Researcher: The target is a type II toxin-antitoxin system RelE/ParE family toxin from Bacteroidota: MDEYRFRVDFLEEAKEFLSEQNEKTRKKILYNIWKARSINDKELFKKLQDEIWEFRTKYSGAYYRLFAFWNKEDNTDTVVIATHGLIKKTDKIPLSEIEHAEKLRKKYFNDKKKKK

The starting nanobody, numbered sequentially like the target, is: QVQLVESGGGVVQPGRSLRLSCAASGFTIEYSKMGWYRQAPGKQRELVASIRGVLSTINYADSVKGRFTISRDNSKNTMYLQMNSLKPEDTAVYYCAKLGKYSPDGSAKYWGQGTQVTVSS

Here is the predicted structure of the unmutated complex.
């Protein structure tokens, strides 16, 4: 039985990022995301800035990030929405990437309003 | 496999226009960061314009703002560069590129073969 803290959905840019990774890297990233659903570990999933969170993977000398946000509007499921990915080269995440994630978050909620 | 094919280059007089096309295959242009670069003789290749993701976030080099327009047709998986008011200093080989997801510079991972644009009287 799968007991988990949240479900994860991927926006199209996040899916494209994962498809660009080789099979071993993609599997490691997805495994760590799955693990973060079971374990509250800041090395796997932590708040970055404002409403934006990050999934974290270190693999084969590279540092992978998937930016994400919480969708808490559903009353039955807690969902984390992964927006897009990044291979990190420095200690800091560029502000432009955080802004990109926030714009994708706003678009996500705007699209839900129009559907309702 | 990723492929990028440019077209639309040519020789034109100053003040005229050209439209470049970049047909992409092997990936979805709408979900990617794409750019036009140019390289003039004896110079480094430089980013001219970029367009990113489902939000269509656009950036231009200062030297082309107001004259060049980047766009795409996602149904054709094709990117365009409309170049108006061309100047001799716009003479270069123009490349379309799929930009990488690497921070901080997002350098290109895949390139087309290039198309020559020559602006002379």

Modeller: All structures and binding effects here are computed predictions, not laboratory measurements.

Researcher: What do R52Q in the binder's CDR2 and D105K in its CDR3 do?

Modeller: The mutant comes out behind the starting design in the prediction. It loses a positive charge in one loop and reverses a negative one in the other, but neither design is placed reliably enough for contacts to explain the result.

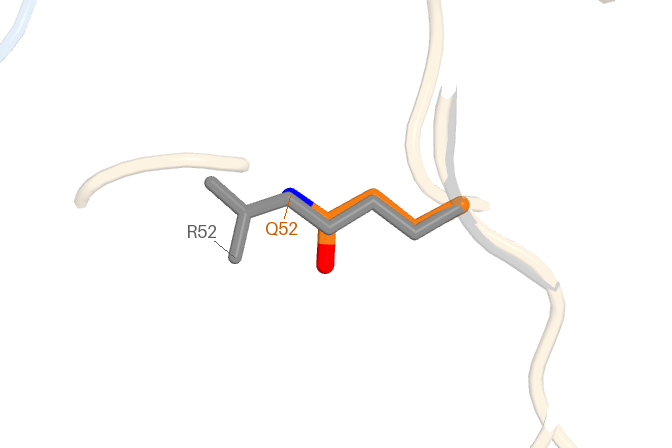
R52Q, with the old binder laid onto the new pose, the old side chain gray and the new orange; target residues, blue in other close-ups, are too distant to appear. Here and below, any dashes link polar atoms that lie close in one sampled model; the description keeps to bonds found in a majority of the models.

Researcher: And G53L with L55V, both in CDR2?

Modeller: The calculation disfavors them. A flexible glycine gains bulk while a nearby leucine shrinks, but the binding mode is still uncertain, so the cause is unclear.

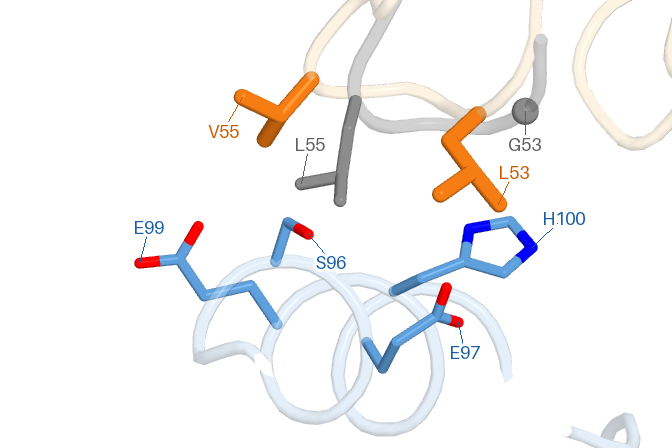
G53L and L55V near target S96, E97, E99 and H100, with the old binder laid onto the new pose.

Researcher: How about Y31R in CDR1?

Modeller: It is predicted to bind more weakly, so the starting design remains the parent. An aromatic ring gives way to a flexible, positive side chain, again with no trustworthy contacts to compare.

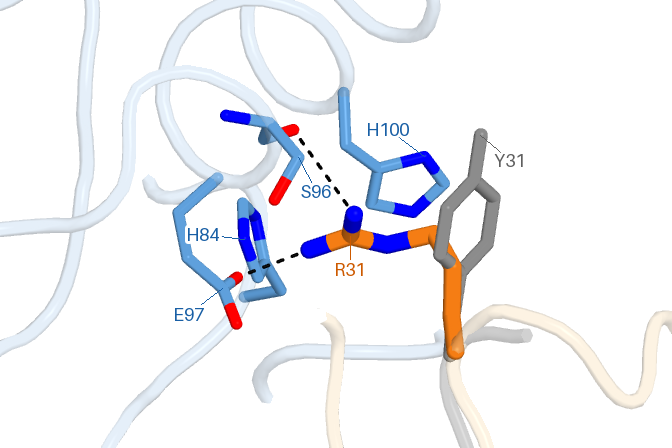
Y31R near target H84, S96, E97 and H100, with the old binder laid onto the new pose.

Researcher: What happens with P104H in CDR3?

Modeller: It comes out far ahead in the prediction and becomes the parent. The nanobody now takes a defined position, although its H104 makes no consistent contact with the target. The benefit may be indirect: removing proline's backbone constraint could let neighboring CDR3 residues fit against the target.

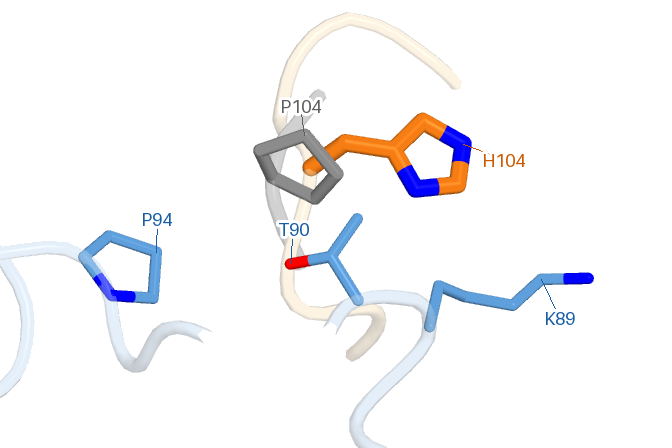
P104H with target K89, T90 and P94.

Researcher: What about V54P in CDR2 with S103M in CDR3?

Modeller: Predicted binding is much weaker, and the defined pose is lost. In the parent, V54 hydrogen-bonds through its backbone to target E13 and rests against K107. Binder S103 pairs backbones with target I87, lies against K88 and P94, and hydrogen-bonds to the backbone of K89 and T90. Proline lacks a backbone NH and methionine lacks serine's hydroxyl, so either could be responsible.

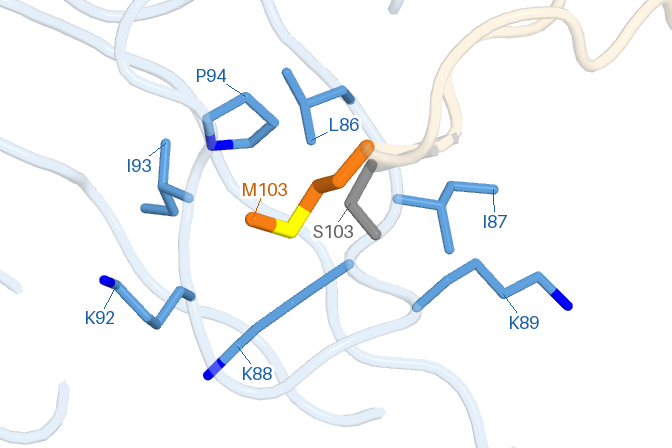
S103M beside target I87, K88, K89 and P94.

Researcher: How does Y31R fare now that the parent carries H104?

Modeller: It is strongly disfavored by the calculation. The parent's Y31 lies against E12, E13 and E16 on a target helix, whereas the mutant has no settled position. Arginine might seem suited to those glutamates, but the patch appears to prefer a flat ring against their carbon stems.

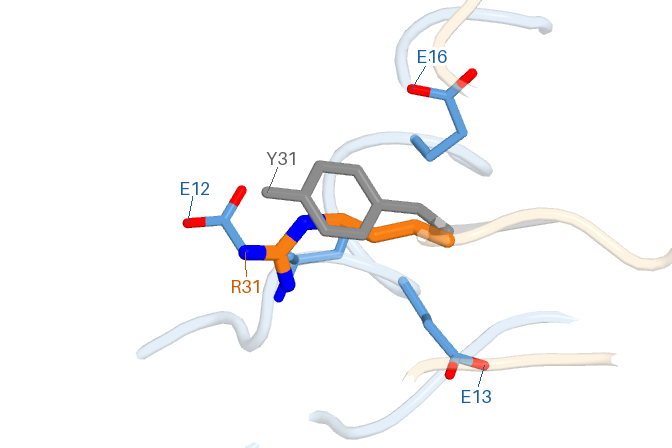
Y31R laid onto the parent's pose, with target E12, E13 and E16.

Researcher: And T28K in CDR1 with Y102V in CDR3?

Modeller: This pair is predicted to bind more tightly, and both mutations carry forward. Binder T28 has a backbone hydrogen bond to target E16, which K28 only grazes. Binder V102 keeps the tyrosine's contacts with target I87 and K89, so that ring seems dispensable. Elsewhere, salt bridges form from binder K98 to target E16 and from binder K101 to target E20. These may explain the gain, though neither mutation can be credited alone.

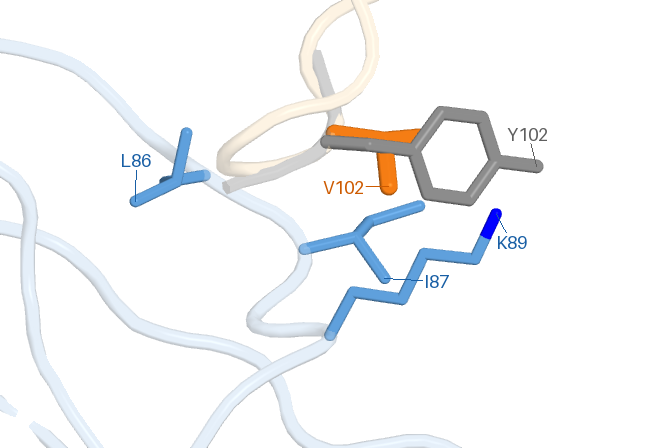
Y102V with target L86, I87 and K89.

Researcher: What do L55E in CDR2 and S103G in CDR3 do?

Modeller: They put the mutant far behind in the prediction, with no reliable placement. The parent's L55 nestles against target K103, L104 and K107. Glutamate could complement the lysines, but probably suits their hydrocarbon stems and the leucine poorly. Glycine, meanwhile, may loosen the segment where binder S103 pairs with target I87 and contacts L86 and P94.

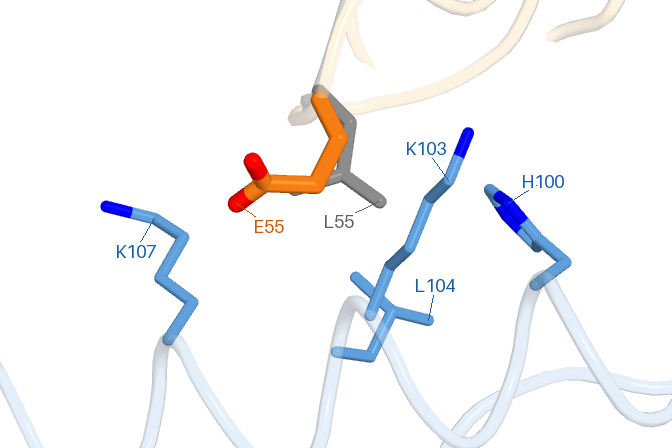
L55E with target H100, K103, L104 and K107.

Researcher: How about S32N in CDR1 with G100P in CDR3?

Modeller: The calculation favors this mutant, making it the parent. Binder S32 only brushes target E16, while the longer N32 hydrogen-bonds to it. Neither glycine nor proline at binder position 100 holds a lasting target contact, though proline may stiffen the loop. Binder K28 gains a backbone hydrogen bond to target E16, and binder S103 gains contact with target K88 and a hydrogen bond to T90. In exchange, binder K98, V102 and S103 lose their links to target E16, I87 and L86, respectively. The two mutations' contributions cannot be separated.

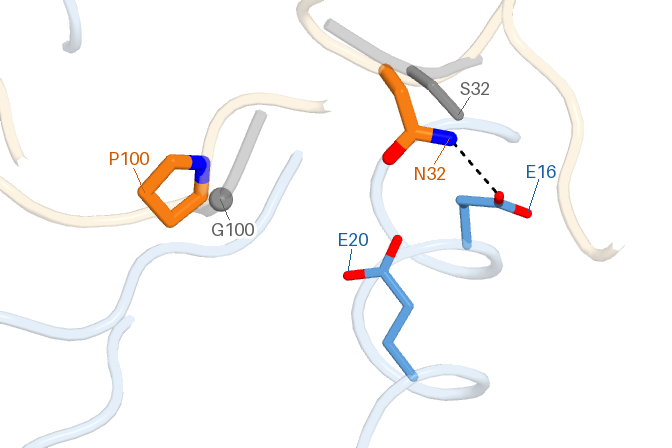
S32N and G100P with target E16 and E20.

Researcher: What comes of Y31K with S103L?

Modeller: Much weaker binding is predicted, and the pose becomes uncertain. The binder gives up both the ring covering target E12, E13 and E16 and the small hydroxyl side chain beside target K89 and T90. Either loss could matter.

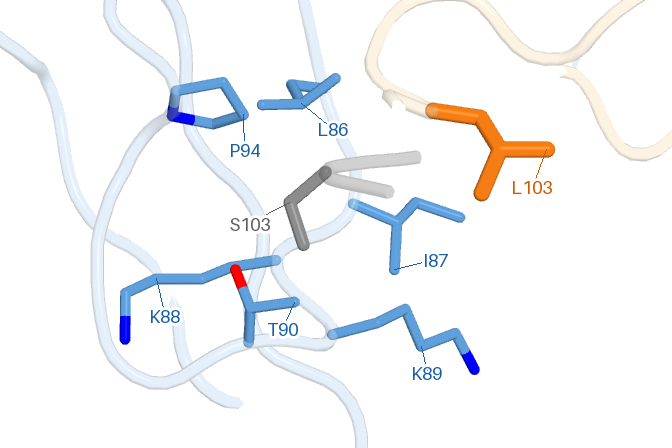
S103L laid onto the parent's pose, with target L86 through T90 and P94.

Researcher: And Y31D alone?

Modeller: It falls far behind in the prediction and has no clear binding mode. Aspartate removes the ring and would face three target glutamates. Repulsion is plausible, but since arginine also fares badly, lost packing is the likelier common cause.

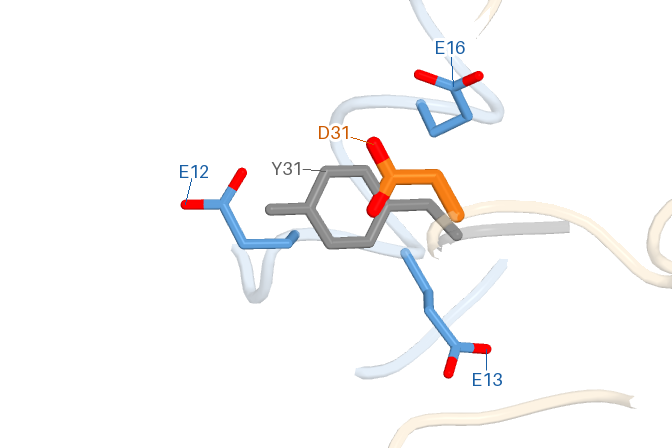
Y31D laid onto the parent's pose, with target E12, E13 and E16.

Researcher: What about N32H with G53K?

Modeller: The calculation strongly disfavors the pair and no longer places the binder reliably. In the parent, N32 hydrogen-bonds to target E16 and G53 sits at the edge of target E13. Histidine may miss that bond's geometry, or lysine may not fit where glycine does, despite its complementary charge.

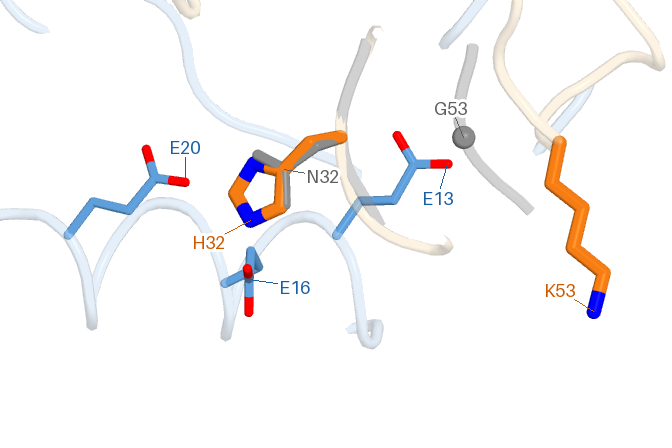
N32H and G53K laid onto the parent's pose, with target E13, E16 and E20.

Researcher: How do F27W and Y31W, both in CDR1, fare?

Modeller: They come out far behind in the prediction, although a defined pose survives. Binder W27 skims target E16, as the phenylalanine does, while binder W31 keeps target E12 and E16 but loses E13. Binder K28 also loses its backbone bond to target E16. Added packing of binder K101 against target E20, and binder S103 against target L86, apparently cannot compensate. The larger rings may shift CDR1 on the helix.

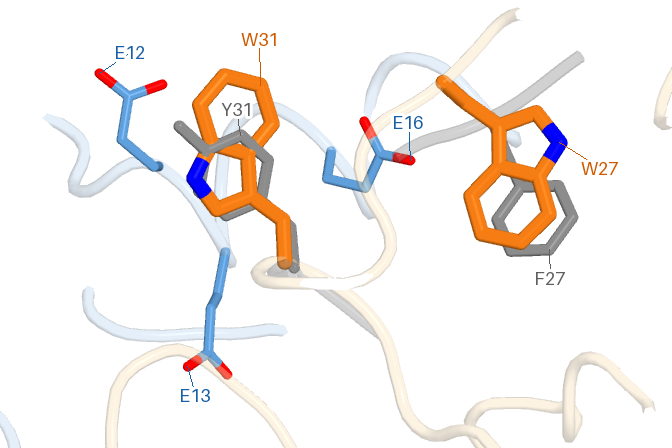
F27W and Y31W with target E12, E13 and E16.

Researcher: And R52K in CDR2 with K101Q in CDR3?

Modeller: This mutant is predicted to bind much more weakly, with no dependable pose. The parent's R52 forms a salt bridge with target E97 and leans on H100; lysine keeps the charge but lacks arginine's flat, branched tip. Binder K101 lies against target F17, forms a salt bridge with E20 and pairs backbones with I87. Neutral glutamine cannot keep that bridge. Either mutation could account for the drop.

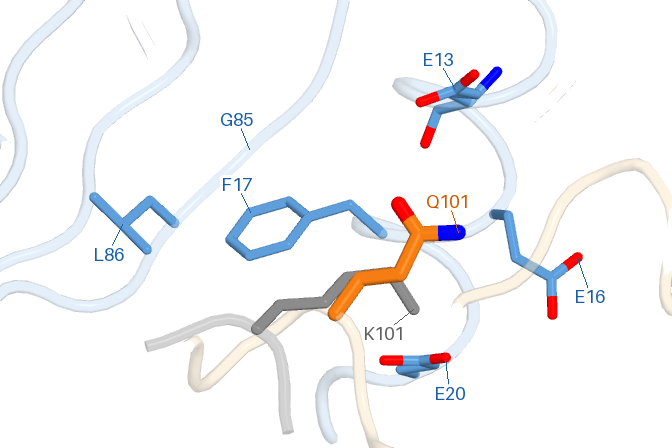
K101Q with target E13, E16, F17, E20, G85 and L86.

Researcher: What happens with Y31F and V54R?

Modeller: Together they are heavily disfavored by the calculation, and the placement is unresolved. Phenylalanine keeps the ring used against target E12, E13 and E16 but drops the hydroxyl. Arginine adds bulk and charge where binder V54 bonds through its backbone to target E13. With both changed, the hydroxyl's importance remains unknown.

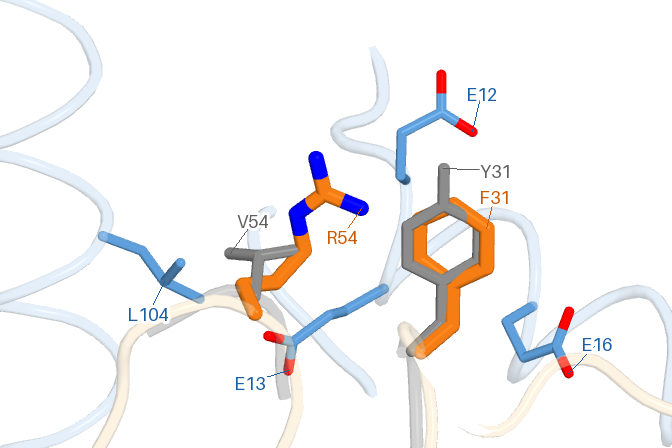
Y31F and V54R laid onto the parent's pose, with target E12, E13, E16 and L104.

Researcher: What does S103L do alone?

Modeller: It comes out behind in the prediction, so the parent stays. Binder L103 keeps the backbone pairing with target I87 and contacts L86, K88 and P94, but serine's hydrogen bonds to K89 and T90 disappear. Binder H104 also loses contact with target K89, while binder V102 regains target I87. Packing seems a poor replacement for those bonds. The setback is smaller than with Y31K included, suggesting that Y31K does its own damage in that pair.

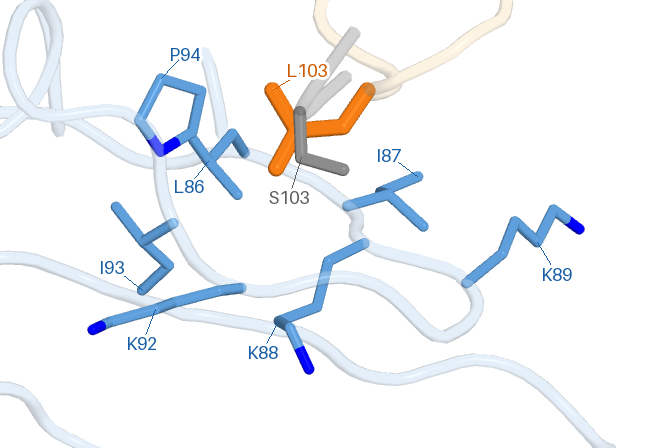
S103L with target L86, I87, K88, K89 and P94.

Researcher: Which design is best overall?

Modeller: The one carrying T28K, S32N, G100P, Y102V and P104H, which is far ahead of the start in the prediction and has a confidently modelled interface: QVQLVESGGGVVQPGRSLRLSCAASGFKIEYNKMGWYRQAPGKQRELVASIRGVLSTINYADSVKGRFTISRDNSKNTMYLQMNSLKPEDTAVYYCAKLPKVSHDGSAKYWGQGTQVTVSS

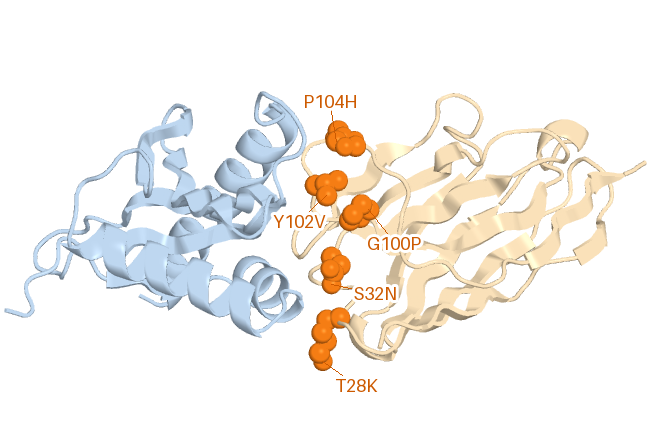
The final complex, with the target pale blue, the binder pale orange and side chains that differ from the start as orange spheres.

Researcher: What does this target want from a binder?

Modeller: Along the target's acidic helix, the predictions favor tyrosine at binder position 31 over target E12, E13 and E16, supported by hydrogen bonds from binder N32 and the backbones of K28 and V54. Binder K98 and K101 supply positive charge for target E20. On the other target helix, the favored design has arginine at binder position 52 for target E97 and H100, and hydrophobic leucine at 55 for target K103, L104 and K107.

In CDR3, the predictions favor backbone pairing of binder K101 and S103 with target I87, a small hydrogen-bonding serine at 103, and histidine over proline at 104; valine is enough at 102. They disfavor either charge at binder position 31 and leucine at 103. Tryptophans at 27 and 31 and the substitutions tried at 52 to 55 and 101 also look best avoided, though that evidence comes only from paired mutations.